Engineer: The site on this target, a NUDIX family hydrolase from Bacillales, poses a mixed chemical problem. A greasy patch on its strands wants to be buried, yet around it lie polar loops, charged side chains and exposed backbone that want partners of their own. The binder is a 70-residue minibinder. Here are the two chains.

Target sequence: MTWRISNSIKTKVDRFGITIDRVVLPNDKEKTFSYLDFSKGVCVLPITQNHEVVCLKQYRHALNSWQWELPAGMIDSEGISPIEIAKKELEEETGYVAEHWLELGSFYPSPGSTTEEIFLFAAAGLSPTEQKLEDSEQIELHTITMEELKDMIASGEFKHGAGLAAVLRYKFMTD

Starting binder sequence: GMSKAEVIQAIRDTAQELKDLMREDGEDVSDVDRELGLPSDLQGRTYAKLEFQLFVIQEMVEYQKEKQAQ

Structure prediction before any mutation:
């Protein structure tokens, strides 16, 4: 059974949209339930000619640490499809363009707390161009073997949720 | 273009070519099928996924040939 919304307030804290709902549960009890309004995102698994993966090591202020990630970004422009944003983010963050693209579907990173949905892609036929990093982006570019990536996933060193989802979806390659 | 059955056969043929080239170069091929998602049920995959997989393996073959020509 769906919950009824008796009152809803939308607000912002910096770049975060927040919805604060007063809900009536199926047992008629009321509670406040808040969640973050996120734009959709993209993540790309870029595969080189020799079957390696272009990864990023990126500084994440919220974690005060450098994290292993796959190229990723937010869909922040009206009317632009996820794959168009994925192509843009791949080029800007890695300096690569790709000839072939495979859609890997999407997932919800944290549906208990946010509306975020991330669309996943694999990319191949990479050709170099120029990185175009924003001032707030601190990125080291690395090409690693599939075996190295698998080891990093297995050890827990690779923690990027969208990257894990992309690798998993690519590995199984089914509908 | 190619039918789904033709793409699947091309995947098998190209993966075998890759392994043959690697063996000629003295490389270990024992993990190649697993790394490429073979011998998984290829019939259950969509055409788009099979076509992408074929492209990836073809790229690996070209890379191997270029490496051996040096």
């Amino acid at each position: 059974m769906t919950w009824r919304i008796s009152n809803s307030i939308k607000t912002k804290v910096d770049r975060f949209g927040i919805t604060i709902d007063r809900v009536v549960l199926p047992n008629d009890k009321e509670k406040t339930f808040s969640y973050l309004d996120f734009s959709k995102g993209v993540c790309v698994l870029p595969i080189t000619q020799n079957h390696e993966v272009v990864c990023l090591k990126q500084y994440r202020h919220a974690l005060n640490s450098w994290q292993w990630e796959l190229p990723a970004g937010m869909i922040d422009s009206e009317g632009i499809s996820p794959i168009e944003i994925a192509k843009k983010e791949l080029e800007e963050e890695t300096g690569y363009v790709a000839e072939h693209w495979l859609e890997l579907g999407s997932f919800y990173p944290s549906p208990g707390s946010t509306t975020e949905e991330i669309f996943l892609f694999a990319a191949a036929g990479l050709s170099p161009t120029e990185q175009k990093l924003e001032d707030s982006e601190q990125i080291e570019l690395h090409t690693i073997t599939m075996e190295e990536l698998k080891d990093m996933i297995a050890s827990g060193e690779f923690k990027h949720g969208a990257g894990l989802a992309a690798v998993l979806r690519y590995k199984f390659m089914t509908d | 273009g190619m039918s789904k059955a033709e793409v699947i056969q091309a995947i098998r043929d190209t993966a075998q070519e890759l392994k043959d080239l690697m063996r000629e170069d003295g490389e270990d091929v024992s993990d190649v099928d697993r790394e490429l998602g073979l011998p998984s049920d290829l019939q259950g995959r969509t055409y788009a996924k099979l076509e992408f997989q074929l492209f990836v393996i073809q790229e690996m073959v070209e890379y191997q040939k270029e490496k051996q020509a040096q």

Analyst: One caution first: the structures and the binding effects discussed here are all inferred by computation, and none has been observed in an experiment.

In the starting model, the binder's third helix covers the patch. Its Phe52 reaches target residues Ile47, His100, Trp101, Leu102, Ala122, Ala123, Ala124 and Tyr170, and its Phe55 sits beside target Glu99, His100, Ala124 and Gly125. Binder Lys49 lies against target Leu102 and Met173, near the end of the target chain.

Engineer: Take Phe52 first. What does F52H do?

Analyst: F52H is predicted to weaken binding by a large margin, so Phe52 stays. The histidine touches target Leu102, Tyr170, Met173 and Thr174 but loses the strand residues beyond Leu102. The binder's pose also shifts, so the comparison is loose. A likely reason is that histidine is smaller and more polar than phenylalanine, a poor match for a greasy patch.

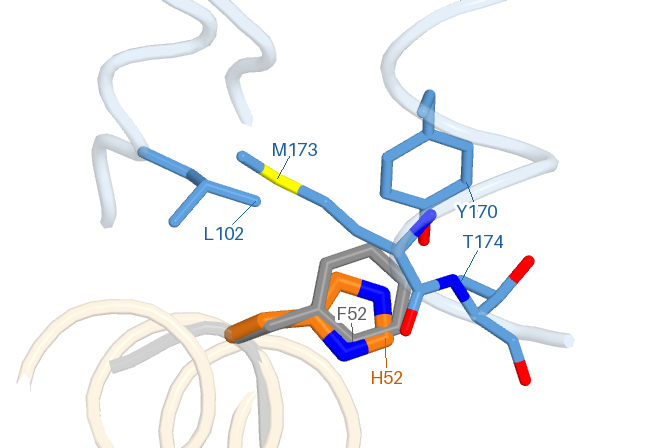
F52H, with the old side chain in gray, the new one in orange and target residues Leu102, Tyr170, Met173 and Thr174 in blue; the old binder is laid onto the new pose. Only one of the repeated predictions is pictured each time, with dashes for its possible hydrogen bonds; the text counts only contacts that most of the models share.

Engineer: The next design combines T46Y in a loop with K49F and Y63E on helix 3.

Analyst: Together they are predicted to bind worse, and none is kept. Tyr46 extends from target Asp175 to Met173 and Thr174, while Phe49 trades target Met173 for Tyr170. At the far end of the helix, Glu63 keeps target Gln49 but loses Asn50. That smaller contact may contribute, but the three mutations can't be separated.

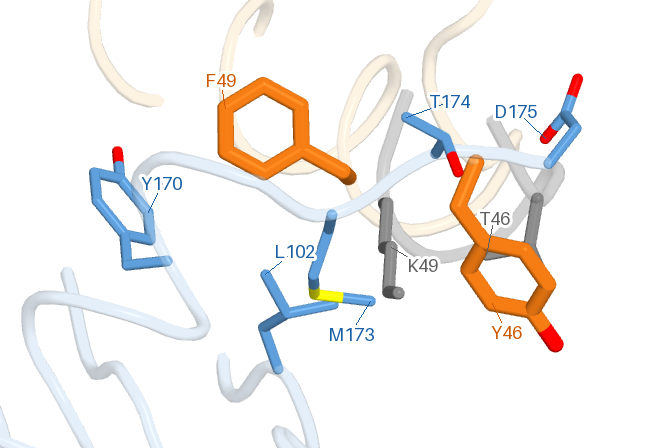
K49F and T46Y, with target residues Leu102, Tyr170, Met173, Thr174 and Asp175.

Engineer: And A48P, F52L and E66D, all on helix 3?

Analyst: A large predicted loss; the best design so far is unchanged. The model gives no reliable placement for this variant, so its contacts can't explain the result. Proline in the middle of a helix usually disturbs it, and leucine is smaller than Phe52, so either could be involved.

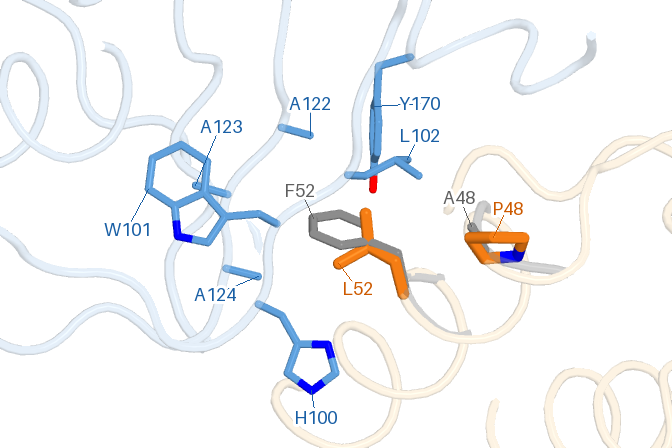
F52L and A48P, with the variant laid onto the earlier design's pose and target residues His100, Trp101, Leu102, Ala122, Ala123, Ala124 and Tyr170.

Engineer: What about K49Y alone?

Analyst: K49Y is predicted to strengthen binding, and it is carried forward. Lys49 touched target Leu102 and Met173; Tyr49 rests on Leu102 and Tyr170. Elsewhere, binder Lys4 gains a salt bridge with target Asp175, Arg45 an H-bond to the backbone of target Lys171, and Gln53 an H-bond to target Tyr170. The likely benefit is an aromatic ring in place of a charged chain beside a leucine and a tyrosine.

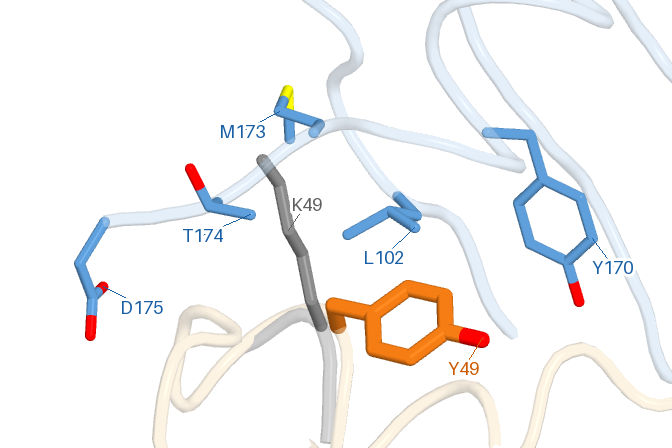
K49Y, with target residues Leu102, Tyr170, Met173, Thr174 and Asp175.

Engineer: With Tyr49 now in place, how does Y49V compare?

Analyst: Y49V is predicted to leave binding about unchanged, so Tyr49 stays. Valine keeps target Leu102 but swaps Tyr170 for Met173 and Thr174. The Lys4 salt bridge and a backbone H-bond from Gly44 to target Asp175 disappear, while Arg45 finds new contacts with Thr174 and Asp175. Valine is also nonpolar, which may be why it serves about as well here.

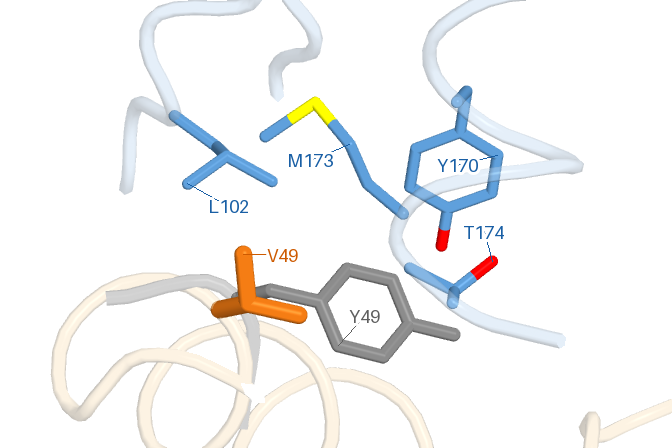
Y49V, with target residues Leu102, Tyr170, Met173 and Thr174.

Engineer: Then P39L and G44A in the loops, with Y49L on the helix?

Analyst: That trio is predicted to bind far worse, and the best design so far stands. No trustworthy pose comes out, so the contacts offer no explanation. Before the change, Pro39 had no steady target contact, Gly44 shared a backbone H-bond with target Asp175, and Tyr49 covered Leu102 and Tyr170. Which mutation does the harm is unknown.

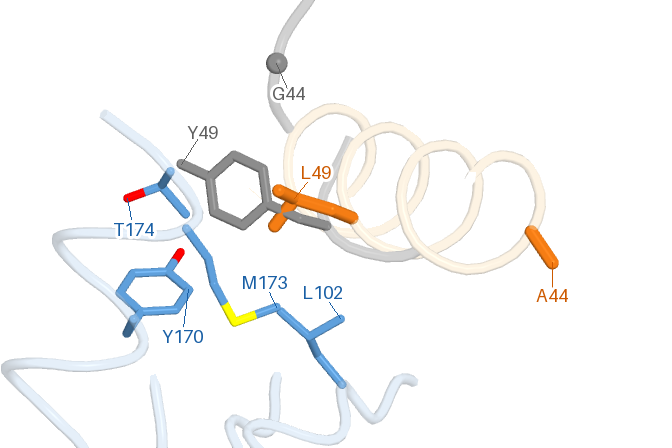
Y49L and G44A, with target residues Leu102, Tyr170, Met173 and Thr174.

Engineer: Next come K4R on helix 1, R34M on helix 2 and F55Y on helix 3.

Analyst: Predicted binding barely moves, and none of the three is adopted. Arg4 loses the salt bridge to target Asp175. Met34 removes a positive charge that sat near target Lys150, a like-charge pairing. Tyr55 stays against His100, Ala124 and Gly125 and adds an H-bond to target Glu99. Small gains and losses may cancel, though the combination can't show that.

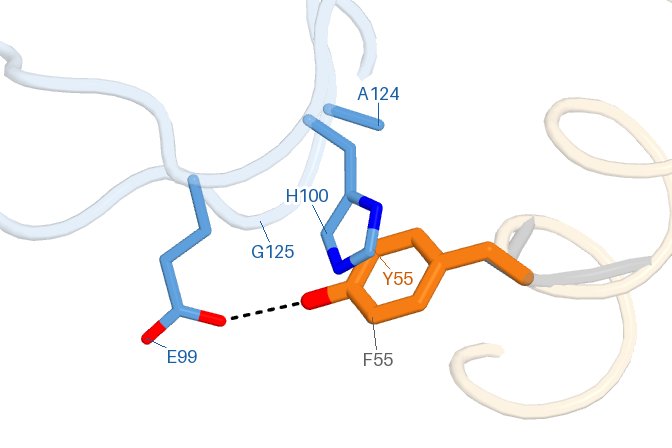
F55Y, with target residues Glu99, His100, Ala124 and Gly125.

Engineer: And R34W by itself?

Analyst: No real change is predicted, so Arg34 remains. Trp34 lies against target Lys150, where the arginine was an unfavorable like-charge neighbor. Removing that repulsion seems to be worth little, perhaps because the spot is at the edge of the interface.

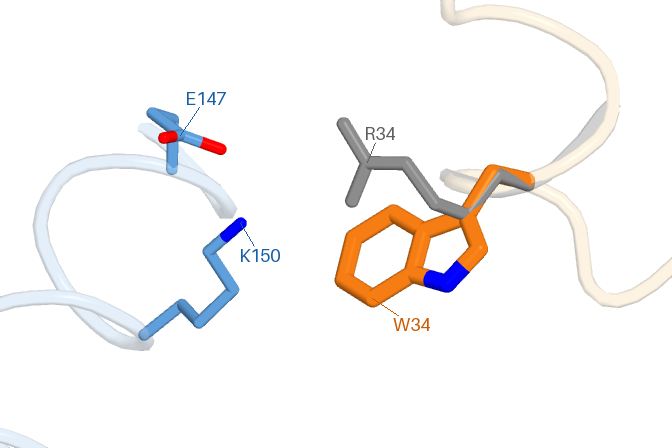
R34W, with target residues Glu147 and Lys150.

Engineer: What happens with R45E in the loop, plus F55K and E59S on helix 3?

Analyst: The set is predicted to weaken binding and is dropped. Arg45 had H-bonded to the backbone of target Lys171 and Met173 and lain on Phe172; Glu45 only touches Met173. Lys55 keeps His100 alone of Phe55's four target partners. Ser59 still meets target Gln49 and adds an H-bond from its own backbone. The lost contacts at 45 and 55 are plausible causes, but not separable ones.

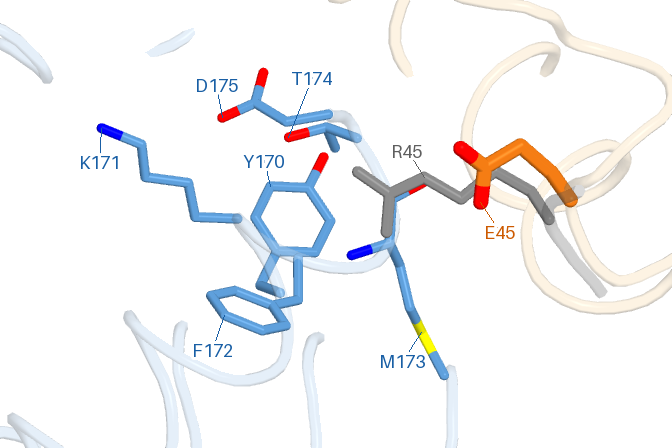
R45E, with target residues Tyr170, Lys171, Phe172, Met173, Thr174 and Asp175.

Engineer: Now Y49R, F55M and E66T, all on helix 3.

Analyst: A large loss is predicted, and nothing carries over. Arg49 gives up target Leu102, and Met55 retains only His100. Thr66 has no steady contact, though Glu66 had only a marginal one with target Gln49. H-bonds from Arg45 and Gln53 vanish too. Putting a charge where Tyr49 met Leu102 probably hurts, but the shares of the three are unknown.

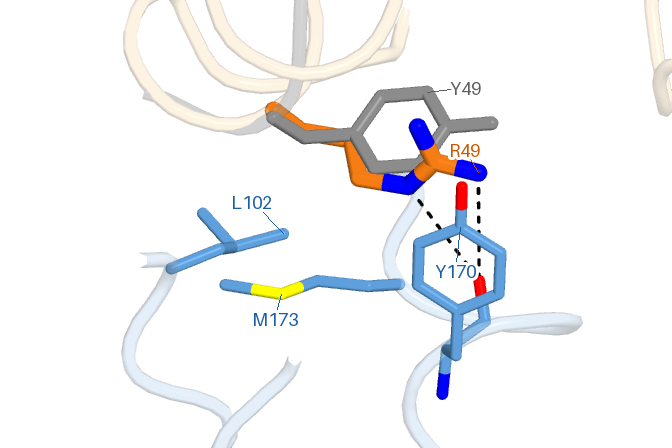
Y49R, with target residues Leu102, Tyr170 and Met173.

Engineer: F55P is a single change. How does it fare?

Analyst: F55P is predicted to bind worse, so Phe55 is retained. Pro55 still touches target His100 but loses Glu99, Ala124 and Gly125. Proline offers less surface than phenylalanine and fits poorly inside a helix, which probably accounts for the loss.

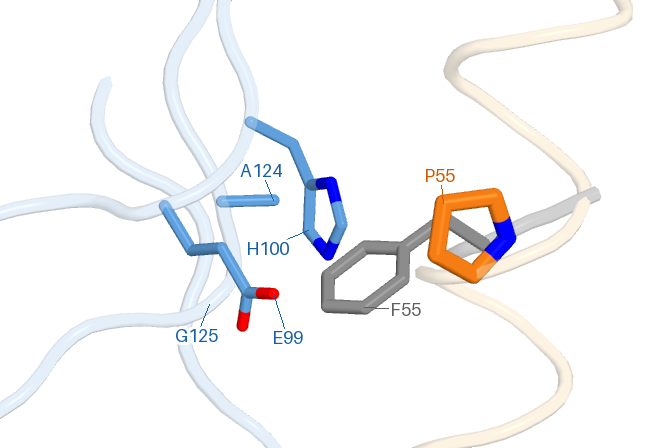
F55P, with target residues Glu99, His100, Ala124 and Gly125.

Engineer: Then F55Y again, this time with E59D and M60E?

Analyst: Far weaker binding is predicted, and the trio is set aside. Tyr55 holds most of Phe55's contacts, and Asp59 keeps target Gln49 with an added H-bond. Glu60, however, leaves His51, which Met60 had covered, for Asn50. Swapping a nonpolar side chain for a charged one is a reasonable suspect, no more.

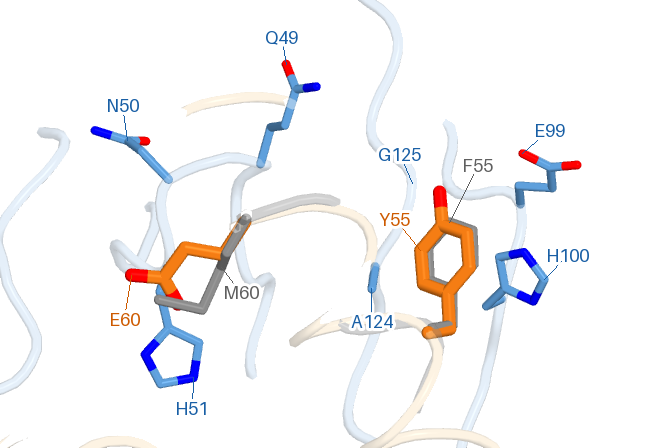
F55Y and M60E, with target residues Gln49, Asn50, His51, Glu99, His100, Ala124 and Gly125.

Engineer: L36H on helix 2, R45W in the loop and F52W on helix 3?

Analyst: Together they are predicted to bind worse, and the best design so far holds. His36 still covers target His51. Trp52 keeps most of the patch and gains an H-bond to target Tyr170, but loses Ile47. Trp45 makes only slight contact with Met173 and Thr174, without Arg45's backbone H-bonds. That last loss may matter most, though nothing here isolates it.

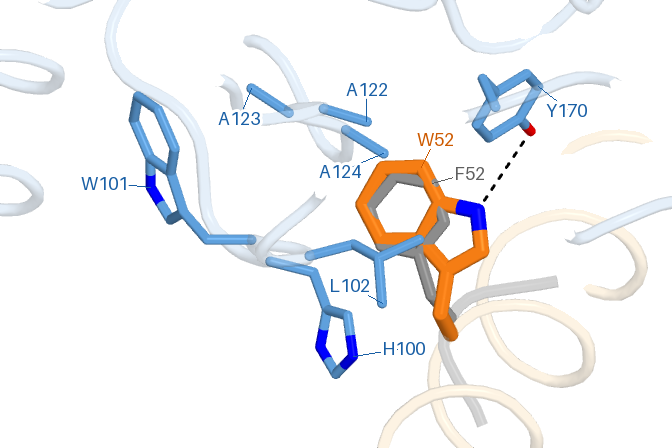
F52W, with target residues His100, Trp101, Leu102, Ala122, Ala123, Ala124 and Tyr170.

Engineer: What about G44K and T46P in the loop, with E59D on helix 3?

Analyst: This set is predicted to strengthen binding, and all three are carried forward. Lys44 preserves the backbone H-bond with target Asp175. Pro46 moves from Asp175 to Met173 and Thr174, and Asp59 still rests on Gln49. Lys44's positive charge near Asp175 may help, but the gain belongs to the set, and the contacts change too little to divide it.

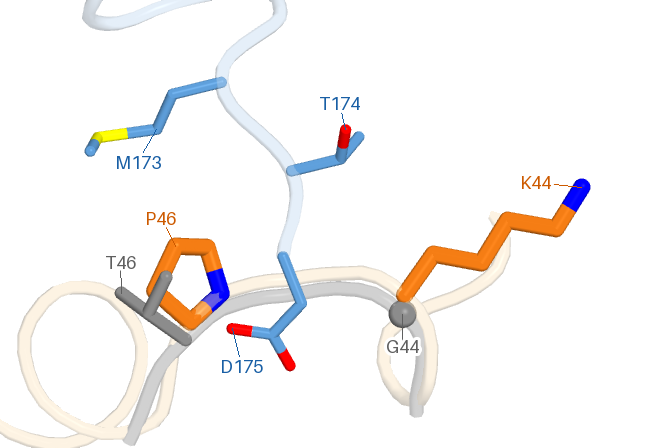
T46P and G44K, with target residues Met173, Thr174 and Asp175.

Engineer: On that new background, R45V, Q53W and M60Q?

Analyst: A large predicted loss, so none is kept. Val45 cannot make Arg45's H-bonds to the backbone of target Tyr170, Lys171 and Met173, and touches only lightly. Trp53 keeps its H-bond to Tyr170 and adds packing; Gln60 stays on His51. Phe52 loses Ile47, while Arg34 gains a salt bridge with target Glu147. The missing H-bonds at 45 are a likely part of the cause.

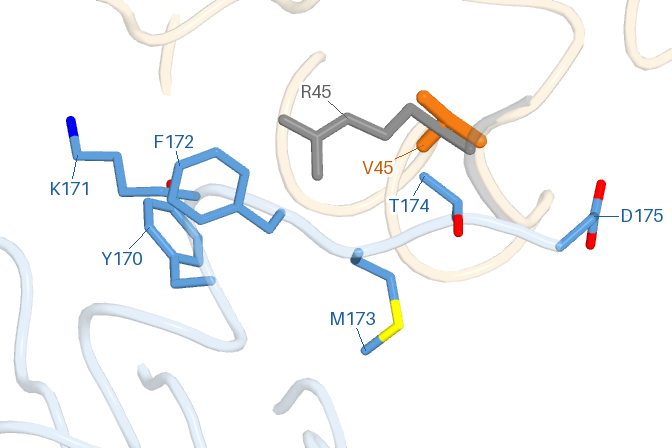
R45V, with target residues Tyr170, Lys171, Phe172, Met173, Thr174 and Asp175.

Engineer: Where does that leave the sequence?

Analyst: The overall best is the design carrying K49Y, G44K, T46P and E59D. It is predicted to bind far better than the starting one.

Final binder sequence: GMSKAEVIQAIRDTAQELKDLMREDGEDVSDVDRELGLPSDLQKRPYAYLEFQLFVIQDMVEYQKEKQAQ

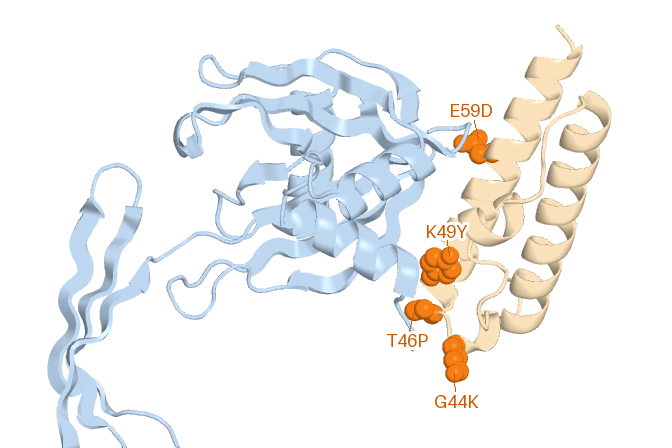
The whole final complex, with the target in pale blue, the binder in pale orange and the side chains that differ from the start as orange spheres.

Engineer: So what does this target want from a binder?

Analyst: The predictions favor a large, nonpolar aromatic at binder position 52, over the strand patch; histidine alone costs a lot, and leucine and tryptophan appear only in sets that lose. At 55 they favor phenylalanine over proline. Tyrosine there is tolerated in one set, while lysine and methionine occur in losing ones. At 49, beside target Leu102 and Tyr170, tyrosine beats lysine, and valine does about as well.

At 45, keep an arginine that can H-bond to the backbone near the target's chain end: glutamate, tryptophan and valine all sit in losing sets, though none was tested alone. Lysine at 44, proline at 46 and aspartate at 59 are best treated as a package. Met60, against target His51, is safer left nonpolar, with the same doubt. Position 34 looks permissive. Above all, avoid putting polar or charged side chains against the greasy patch, and avoid proline within helix 3.